Changing a minibinder against an archaeal KH domain protein

The target is a K Homology domain-containing protein from Archaea.

Target sequence: MRVRRLRIPKERIGSVIGPDGEVKNRLEKETETEIDLDSETGEVIVKSSEEKPLQALAACDIIKAVGRGFSPEHAFNLLDDDMYLEVIDITRYTGGSEKAKSRLKGRVIGRGGRTRQAIEENAEVFVSIYGKSIAIIGGPERLQIAREAIAMLLDGAPHSAVYKFLEQKRRELKKRPDLWKK

Starting binder: MSEFSEELRRLIRKALWQFVSLKLQKDPDSTEPKKAAKKARKVMKSGNEKEMLKFLDALVDEIDELEE

This is the structural model for those sequences.
Amino acid sequence: MRVRRLRIPKERIGSVIGPDGEVKNRLEKETETEIDLDSETGEVIVKSSEEKPLQALAACDIIKAVGRGFSPEHAFNLLDDDMYLEVIDITRYTGGSEKAKSRLKGRVIGRGGRTRQAIEENAEVFVSIYGKSIAIIGGPERLQIAREAIAMLLDGAPHSAVYKFLEQKRRELKKRPDLWKK
Amino acid sequence: MSEFSEELRRLIRKALWQFVSLKLQKDPDSTEPKKAAKKARKVMKSGNEKEMLKFLDALVDEIDELEE
């Protein structure tokens, strides 16, 4: 029996379980794992057979994404070979201030969610802003684009500069093959 | 090359991405990302599945610590 342990915010445990346990059941079925959740602590225990040692890691990747605020639907994309999770720690930019953290999160979300949507659409990624982090799901080159856009925002760049960068990169993506190829 | 070996290489590359990102966020001058990338290439080239899995597990453990 191969076992991996992780912790997510306890308020996110319900999202890993899903309505009537549907998310947990799907996750266990698709990764061939057994998942134990503690809603009071946020601790998660993922068990897999020794014959399938990588399945516990795949399940943990998805659970981490849900813990970072992604919907289960978006998190399940991490089963795809070319989909990666990247986490940006906002506290590095703020020194721990809750007011500064909230302000920087607001810059990345934008009015009516417009900035997050622009990042998601132009870089072809999923973005979650949750707690102390901004998380991204996408392919390697697309993640680099989204990370740069987010870094620009966290460093105080004008939103117009970020949109111009994203538009330029979208055009470049349509013309280039995936540089992360095997 | 076996399907398991290819899956191991994919997961090592994914974990390396996460590790490099988190490590450079905490310490932009760190040389650990370059060292990890060099070791990962060596292990993946070796084709030794047991060593690749061991490296992957250690890398994931480091990622988990950095995320705390």

Every structure and every effect on binding that follows comes from computation, and none has been measured.

1. We begin with S21K/L53T. In the binder's first helix, Ser21 hydrogen-bonds to target Glu86 and rests against it; in the third, Leu53 packs on target Pro53. The variant scores below the starting design, which remains the incumbent. It has no reliably predicted pose, so we cannot read off new contacts. Lysine may be too long for the serine's place, or threonine too short to reach the proline, but we cannot separate the two effects.

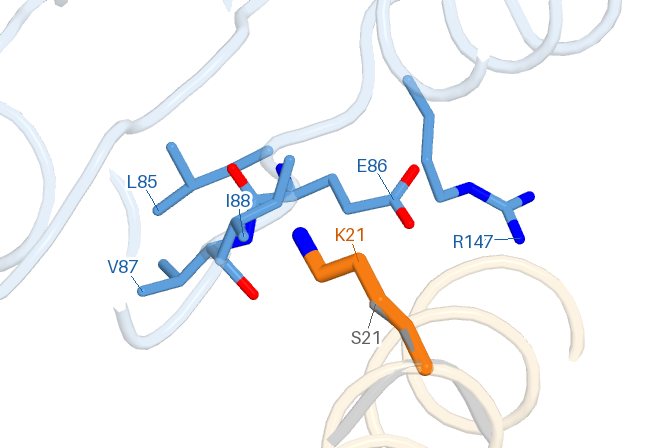
S21K, with the variant laid onto the earlier design's pose near target Leu85, Glu86, Val87 and Arg147; the old side chain is gray, the new one orange and the target's residues blue. These views use one predicted model apiece and draw its polar contacts as dashes; the description keeps to bonds found in a majority of the models.

2. Next comes K14R, in the first helix. Binder Lys14 hydrogen-bonds to the backbone of target Asp80 and Met83 and lies against Tyr84. The change is expected to reduce affinity, and we keep the incumbent. The binder can no longer be placed with confidence. Since arginine keeps the positive charge, the likely issue is shape: lysine's compact tip may fit among these backbone oxygens in a way that a broad, flat guanidinium group cannot.

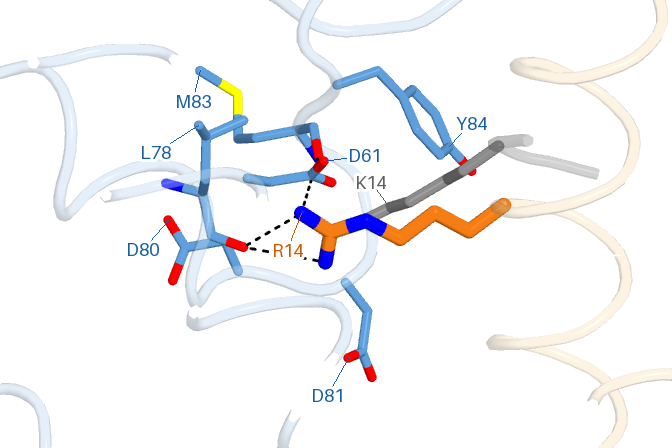
K14R, shown with target Leu78, Asp80, Asp81, Met83 and Tyr84.

3. E68Q alters the binder's last residue, whose backbone hydrogen-bonds to target Lys132. This variant scores about level with the incumbent and is not carried forward. Gln68 makes no lasting contact with the target. Chain ends are often mobile, so that bond and the side chain's charge probably contribute little.

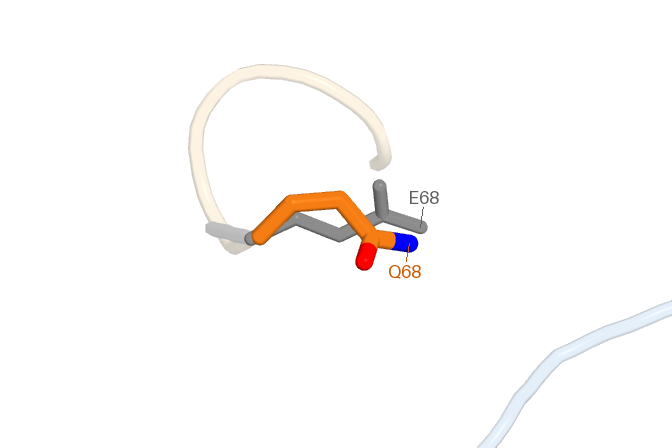
E68Q, with no target residue near enough to be drawn.

4. Now consider R10I. Arg10, in the binder's first helix, packs against target Asp81 and forms a salt bridge with it. The change is expected to enhance affinity greatly, and the variant becomes the incumbent. Ile10 still rests on Asp81, without the bridge. Elsewhere, binder Gln18 gains a hydrogen bond to target Lys64, while binder Asp64 loses its bridge to that lysine and binder Glu7 draws back from target Leu54. These contacts do not readily explain so large a gain; perhaps isoleucine's particular shape lets the helix settle better.

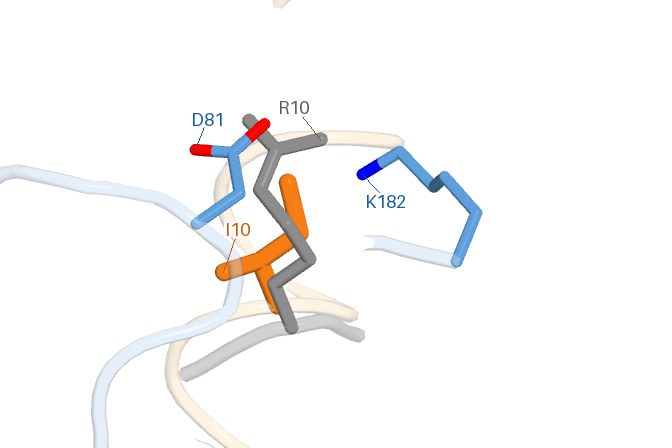
R10I, shown with target Asp81 and Lys182.

5. With L53Y, we put an aromatic ring in the third helix, where binder Leu53 meets target Pro53. The variant scores far below the incumbent and is dropped. Yet Tyr53 touches more of the target, packing on Arg2, Pro53 and Leu54 and hydrogen-bonding to Arg2. The contacts alone do not account for the loss. One possibility is that the rigid ring needs more room than this site offers and disturbs the fit around it.

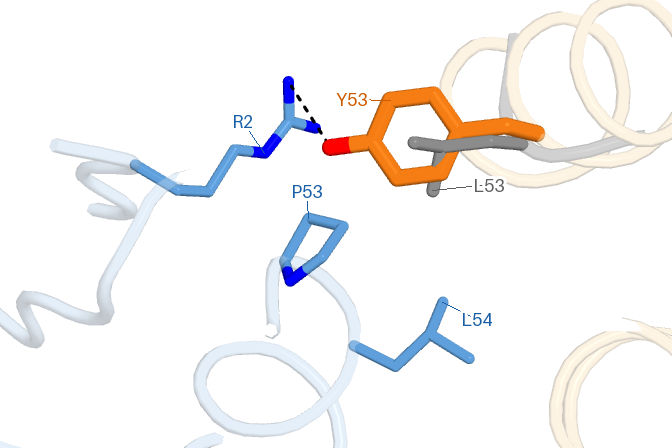
L53Y, shown with target Arg2, Pro53 and Leu54.

6. L53M changes the same binder leucine, which still sits against target Pro53. Predicted affinity is essentially unchanged, so leucine stays. Met53 packs on both Pro53 and Leu54 of the target. Taken with the tyrosine result, this suggests that the site accepts a nonpolar side chain of about leucine's size, and that extra contact brings no benefit in itself.

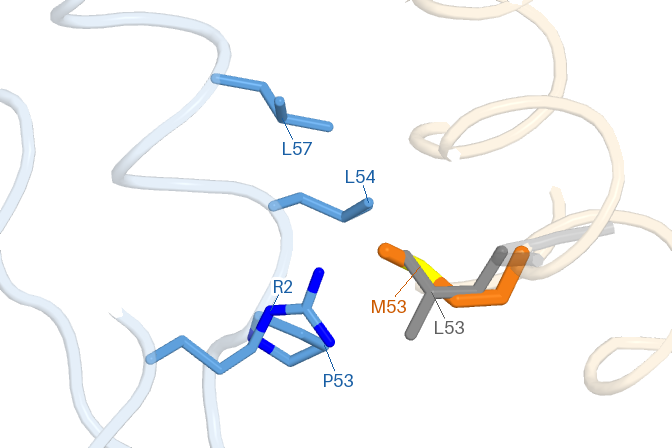
L53M, shown with target Arg2, Pro53, Leu54 and Leu57.

7. D61K reverses a charge in the third helix, where binder Asp61 forms a salt bridge with target Arg4. We expect it to reduce affinity sharply, and the incumbent stands. Lys61 finds no steady partner on the target. The likely cost is twofold: the bridge is gone, and a positive side chain now sits near a strand bearing Arg2, Arg4 and Arg5.

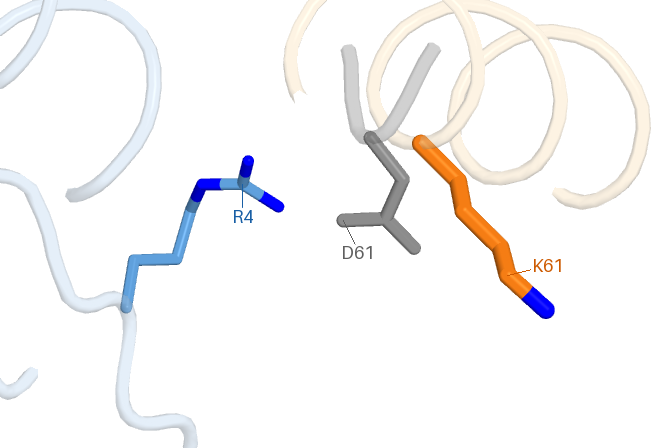
D61K, shown with target Arg4.

8. We return to the first helix for Q18I. In the incumbent, binder Gln18 hydrogen-bonds to target Lys64. The variant scores well below the incumbent, so we keep glutamine. No dependable pose emerges. An amide can both donate and accept hydrogen bonds, whereas isoleucine's side chain can do neither, and it may leave the target's nearby Asp61 and Lys64 covered but without a partner from the binder.

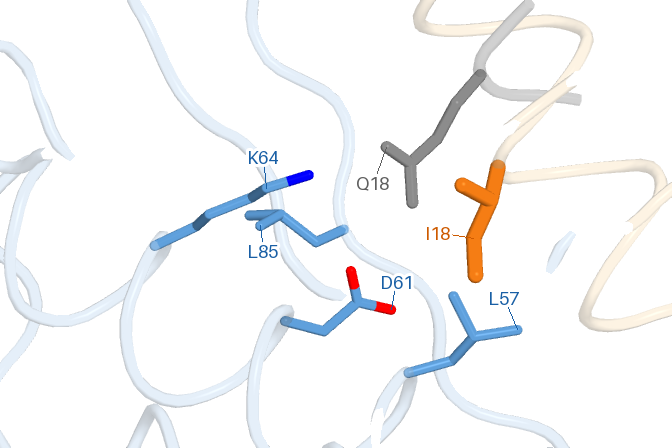
Q18I, shown with target Leu57, Asp61, Lys64 and Leu85.

9. E7Y replaces a first-helix glutamate that only grazes target Leu54. A large reduction in affinity is expected, and the change is set aside. The binder's placement becomes uncertain, and the faint original contact does little to explain why. The ring might crowd the packing around Leu54, or the glutamate might help stabilize the binder's own helix.

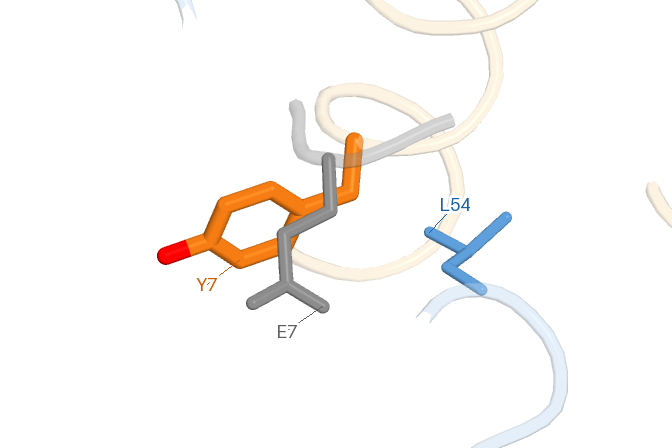
E7Y, shown with target Leu54.

10. I63V removes a single methylene group from the third helix, at a binder residue that just brushes target Lys64. This variant scores above the incumbent and takes its place. Val63 has the same marginal contact with Lys64, so the interface offers no clear explanation. The smaller side chain may let the binder's helices pack together more comfortably.

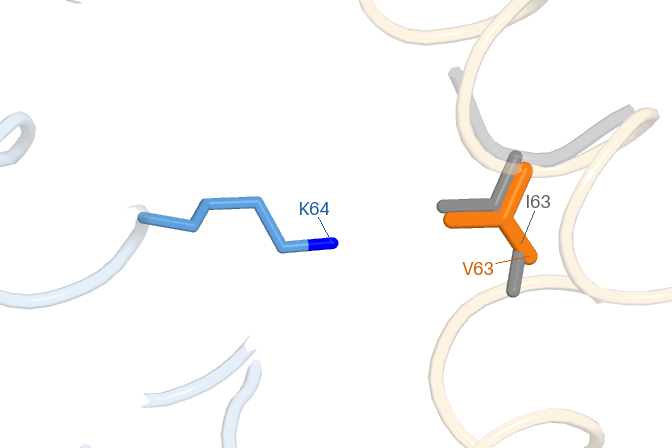
I63V, shown with target Lys64.

11. I10L swaps one isomer for another where binder Ile10 rests on target Asp81. The change is expected to reduce affinity substantially, so isoleucine is retained. Leu10 packs on Asp81 too, and the contacts do not distinguish them. With both arginine and leucine faring much worse than isoleucine, hydrophobicity alone cannot be the explanation. We can infer that shape matters, perhaps the branch that isoleucine carries close to the backbone.

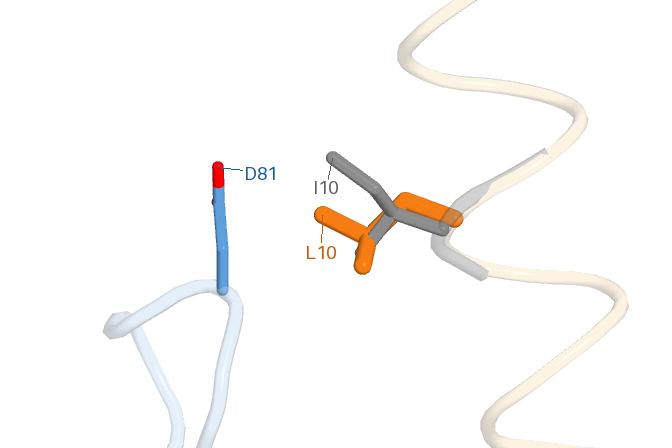
I10L, shown with target Asp81.

12. In F4G, we remove the ring near the start of the first helix that covers target Pro53 and Leu54. The variant falls far below the incumbent in score and goes no further. Gly4 has no sustained contact with the target, and although binder Glu7 now packs on Leu54, that does not compensate. Losing the ring probably exposes a nonpolar patch, and glycine's flexibility may also loosen the helix.

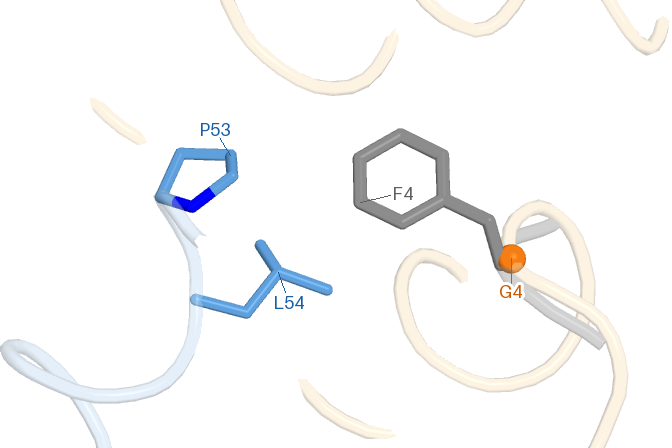
F4G, shown with target Pro53 and Leu54.

13. Q25E/D57N adds a negative charge to the first helix and removes one from the third. Binder Gln25 hydrogen-bonds to the backbone of target Val87 and Asp89, packs on Ile88, and bonds through its own backbone to Arg92. Binder Asp57 forms a salt bridge with target Arg2. Together, the changes are expected to reduce affinity considerably, and neither is kept. The prediction yields no trustworthy pose. Glutamate lacks the amide's hydrogen-bond donor and brings a like charge toward Asp89, while asparagine cannot form a salt bridge; either or both could be responsible.

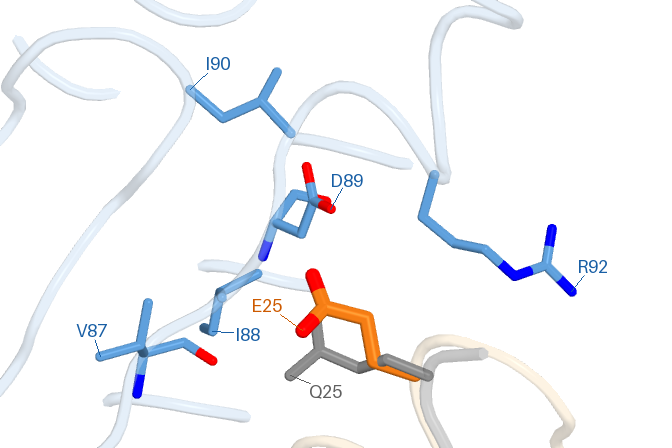
Q25E, with the variant laid onto the earlier design's pose near target Val87, Ile88, Asp89 and Arg92.

14. E6R/D64N also touches both helices. Binder Glu6, in the first, has no regular contact with the target, while binder Asp64, in the third, forms a salt bridge with target Arg4. The pair is expected to enhance affinity, giving us a new incumbent. Arg6 now forms a salt bridge with target Asp81, and Asn64 only skims target Arg4, Arg5 and Lys64. The new bridge may outweigh the lost one, especially as binder Asp61 still pairs with Arg4, but we cannot credit either change alone.

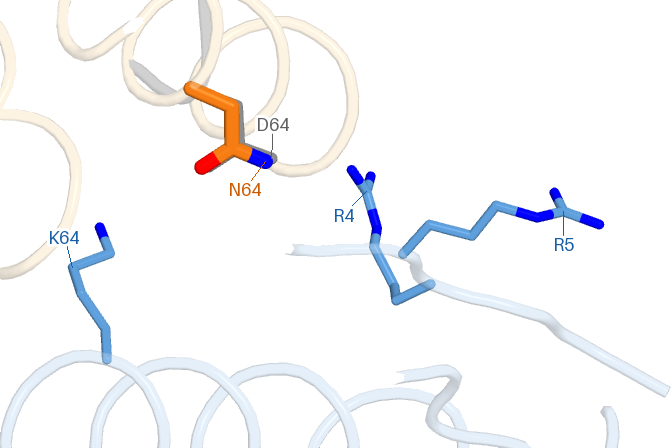
D64N, shown with target Arg4, Arg5 and Lys64.

15. K14Y/D61H revisits a position in each of those helices. Binder Lys14 now hydrogen-bonds to the backbone of target Leu78, Asp80 and Met83 and packs on Asp81 and Tyr84; binder Asp61 bridges to target Arg4. The variant scores far below the incumbent, which we keep. Its pose is too uncertain to interpret. Tyrosine probably cannot reproduce lysine's backbone bonds, and histidine lacks aspartate's negative charge. Both readings agree with the earlier single changes at these positions, though this variant cannot apportion the loss.

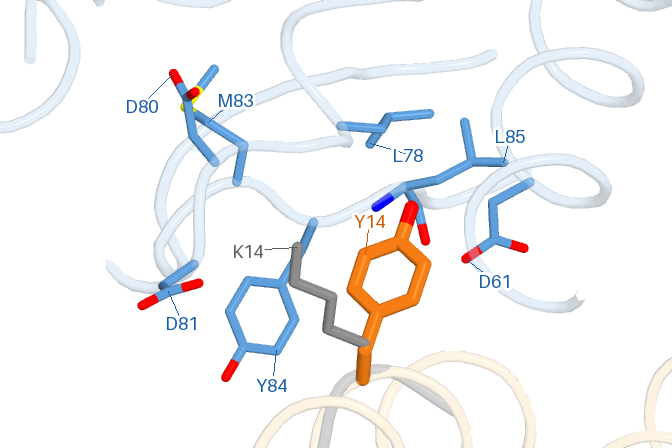
K14Y, with the variant laid onto the earlier design's pose near target Leu78, Asp80, Asp81, Met83 and Tyr84.

The best design overall is variant 14, which carries E6R/R10I/I63V/D64N. It scores far above the starting design, and its interface is predicted with confidence.

Final binder: MSEFSRELRILIRKALWQFVSLKLQKDPDSTEPKKAAKKARKVMKSGNEKEMLKFLDALVDEVNELEE

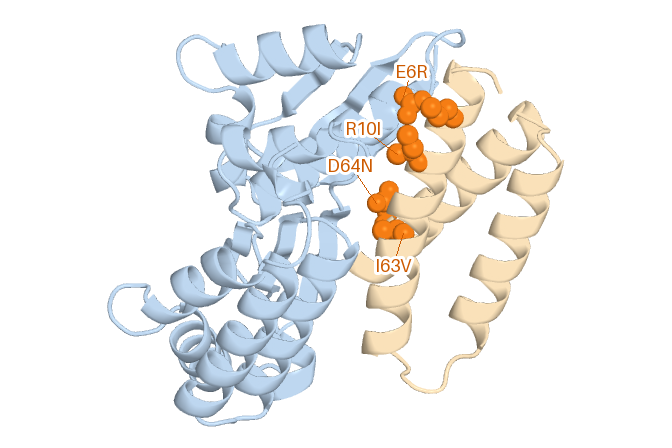
The whole final complex, with the target in pale blue, the binder in pale orange and the side chains that differ from the start as orange spheres.

So what does this target want? The predictions favor nonpolar cover for its Pro53, Leu54 and Leu57, supplied by binder Phe4, Leu8, Leu11, Leu53, Leu56 and Val60. Of those tested, position 4 appears to need its bulk, and position 53 takes leucine or methionine.

Along the binder's first helix, they favor exact shapes: isoleucine at 10 against target Asp81, lysine at 14 for the backbone from Leu78 to Met83, and glutamine at 18 for target Asp61 and Lys64. Binder Ser21 bonds to target Glu86, and Gln25 to the backbone of Val87 and Asp89, though each was changed only in a pair. Binder Trp17, never varied, lies against target Tyr84, Pro140, Leu143 and Gln144 and also bonds to Glu86.

The best design also matches charges, with binder Asp57 and Asp61 facing target Arg2 and Arg4, binder Glu67 facing Lys64 and Arg68, and binder Arg6 facing Asp81. Among these, the evidence is clearest for the acid at 61. Valine is preferred to isoleucine at 63, at the interface's margin.

Finally, the predictions argue against tyrosine at binder positions 7 and 53, glycine at 4, isoleucine at 18 and a positive charge at 61. They also warn against assuming that a similar residue will do, since both leucine at 10 and arginine at 14 are expected to reduce affinity.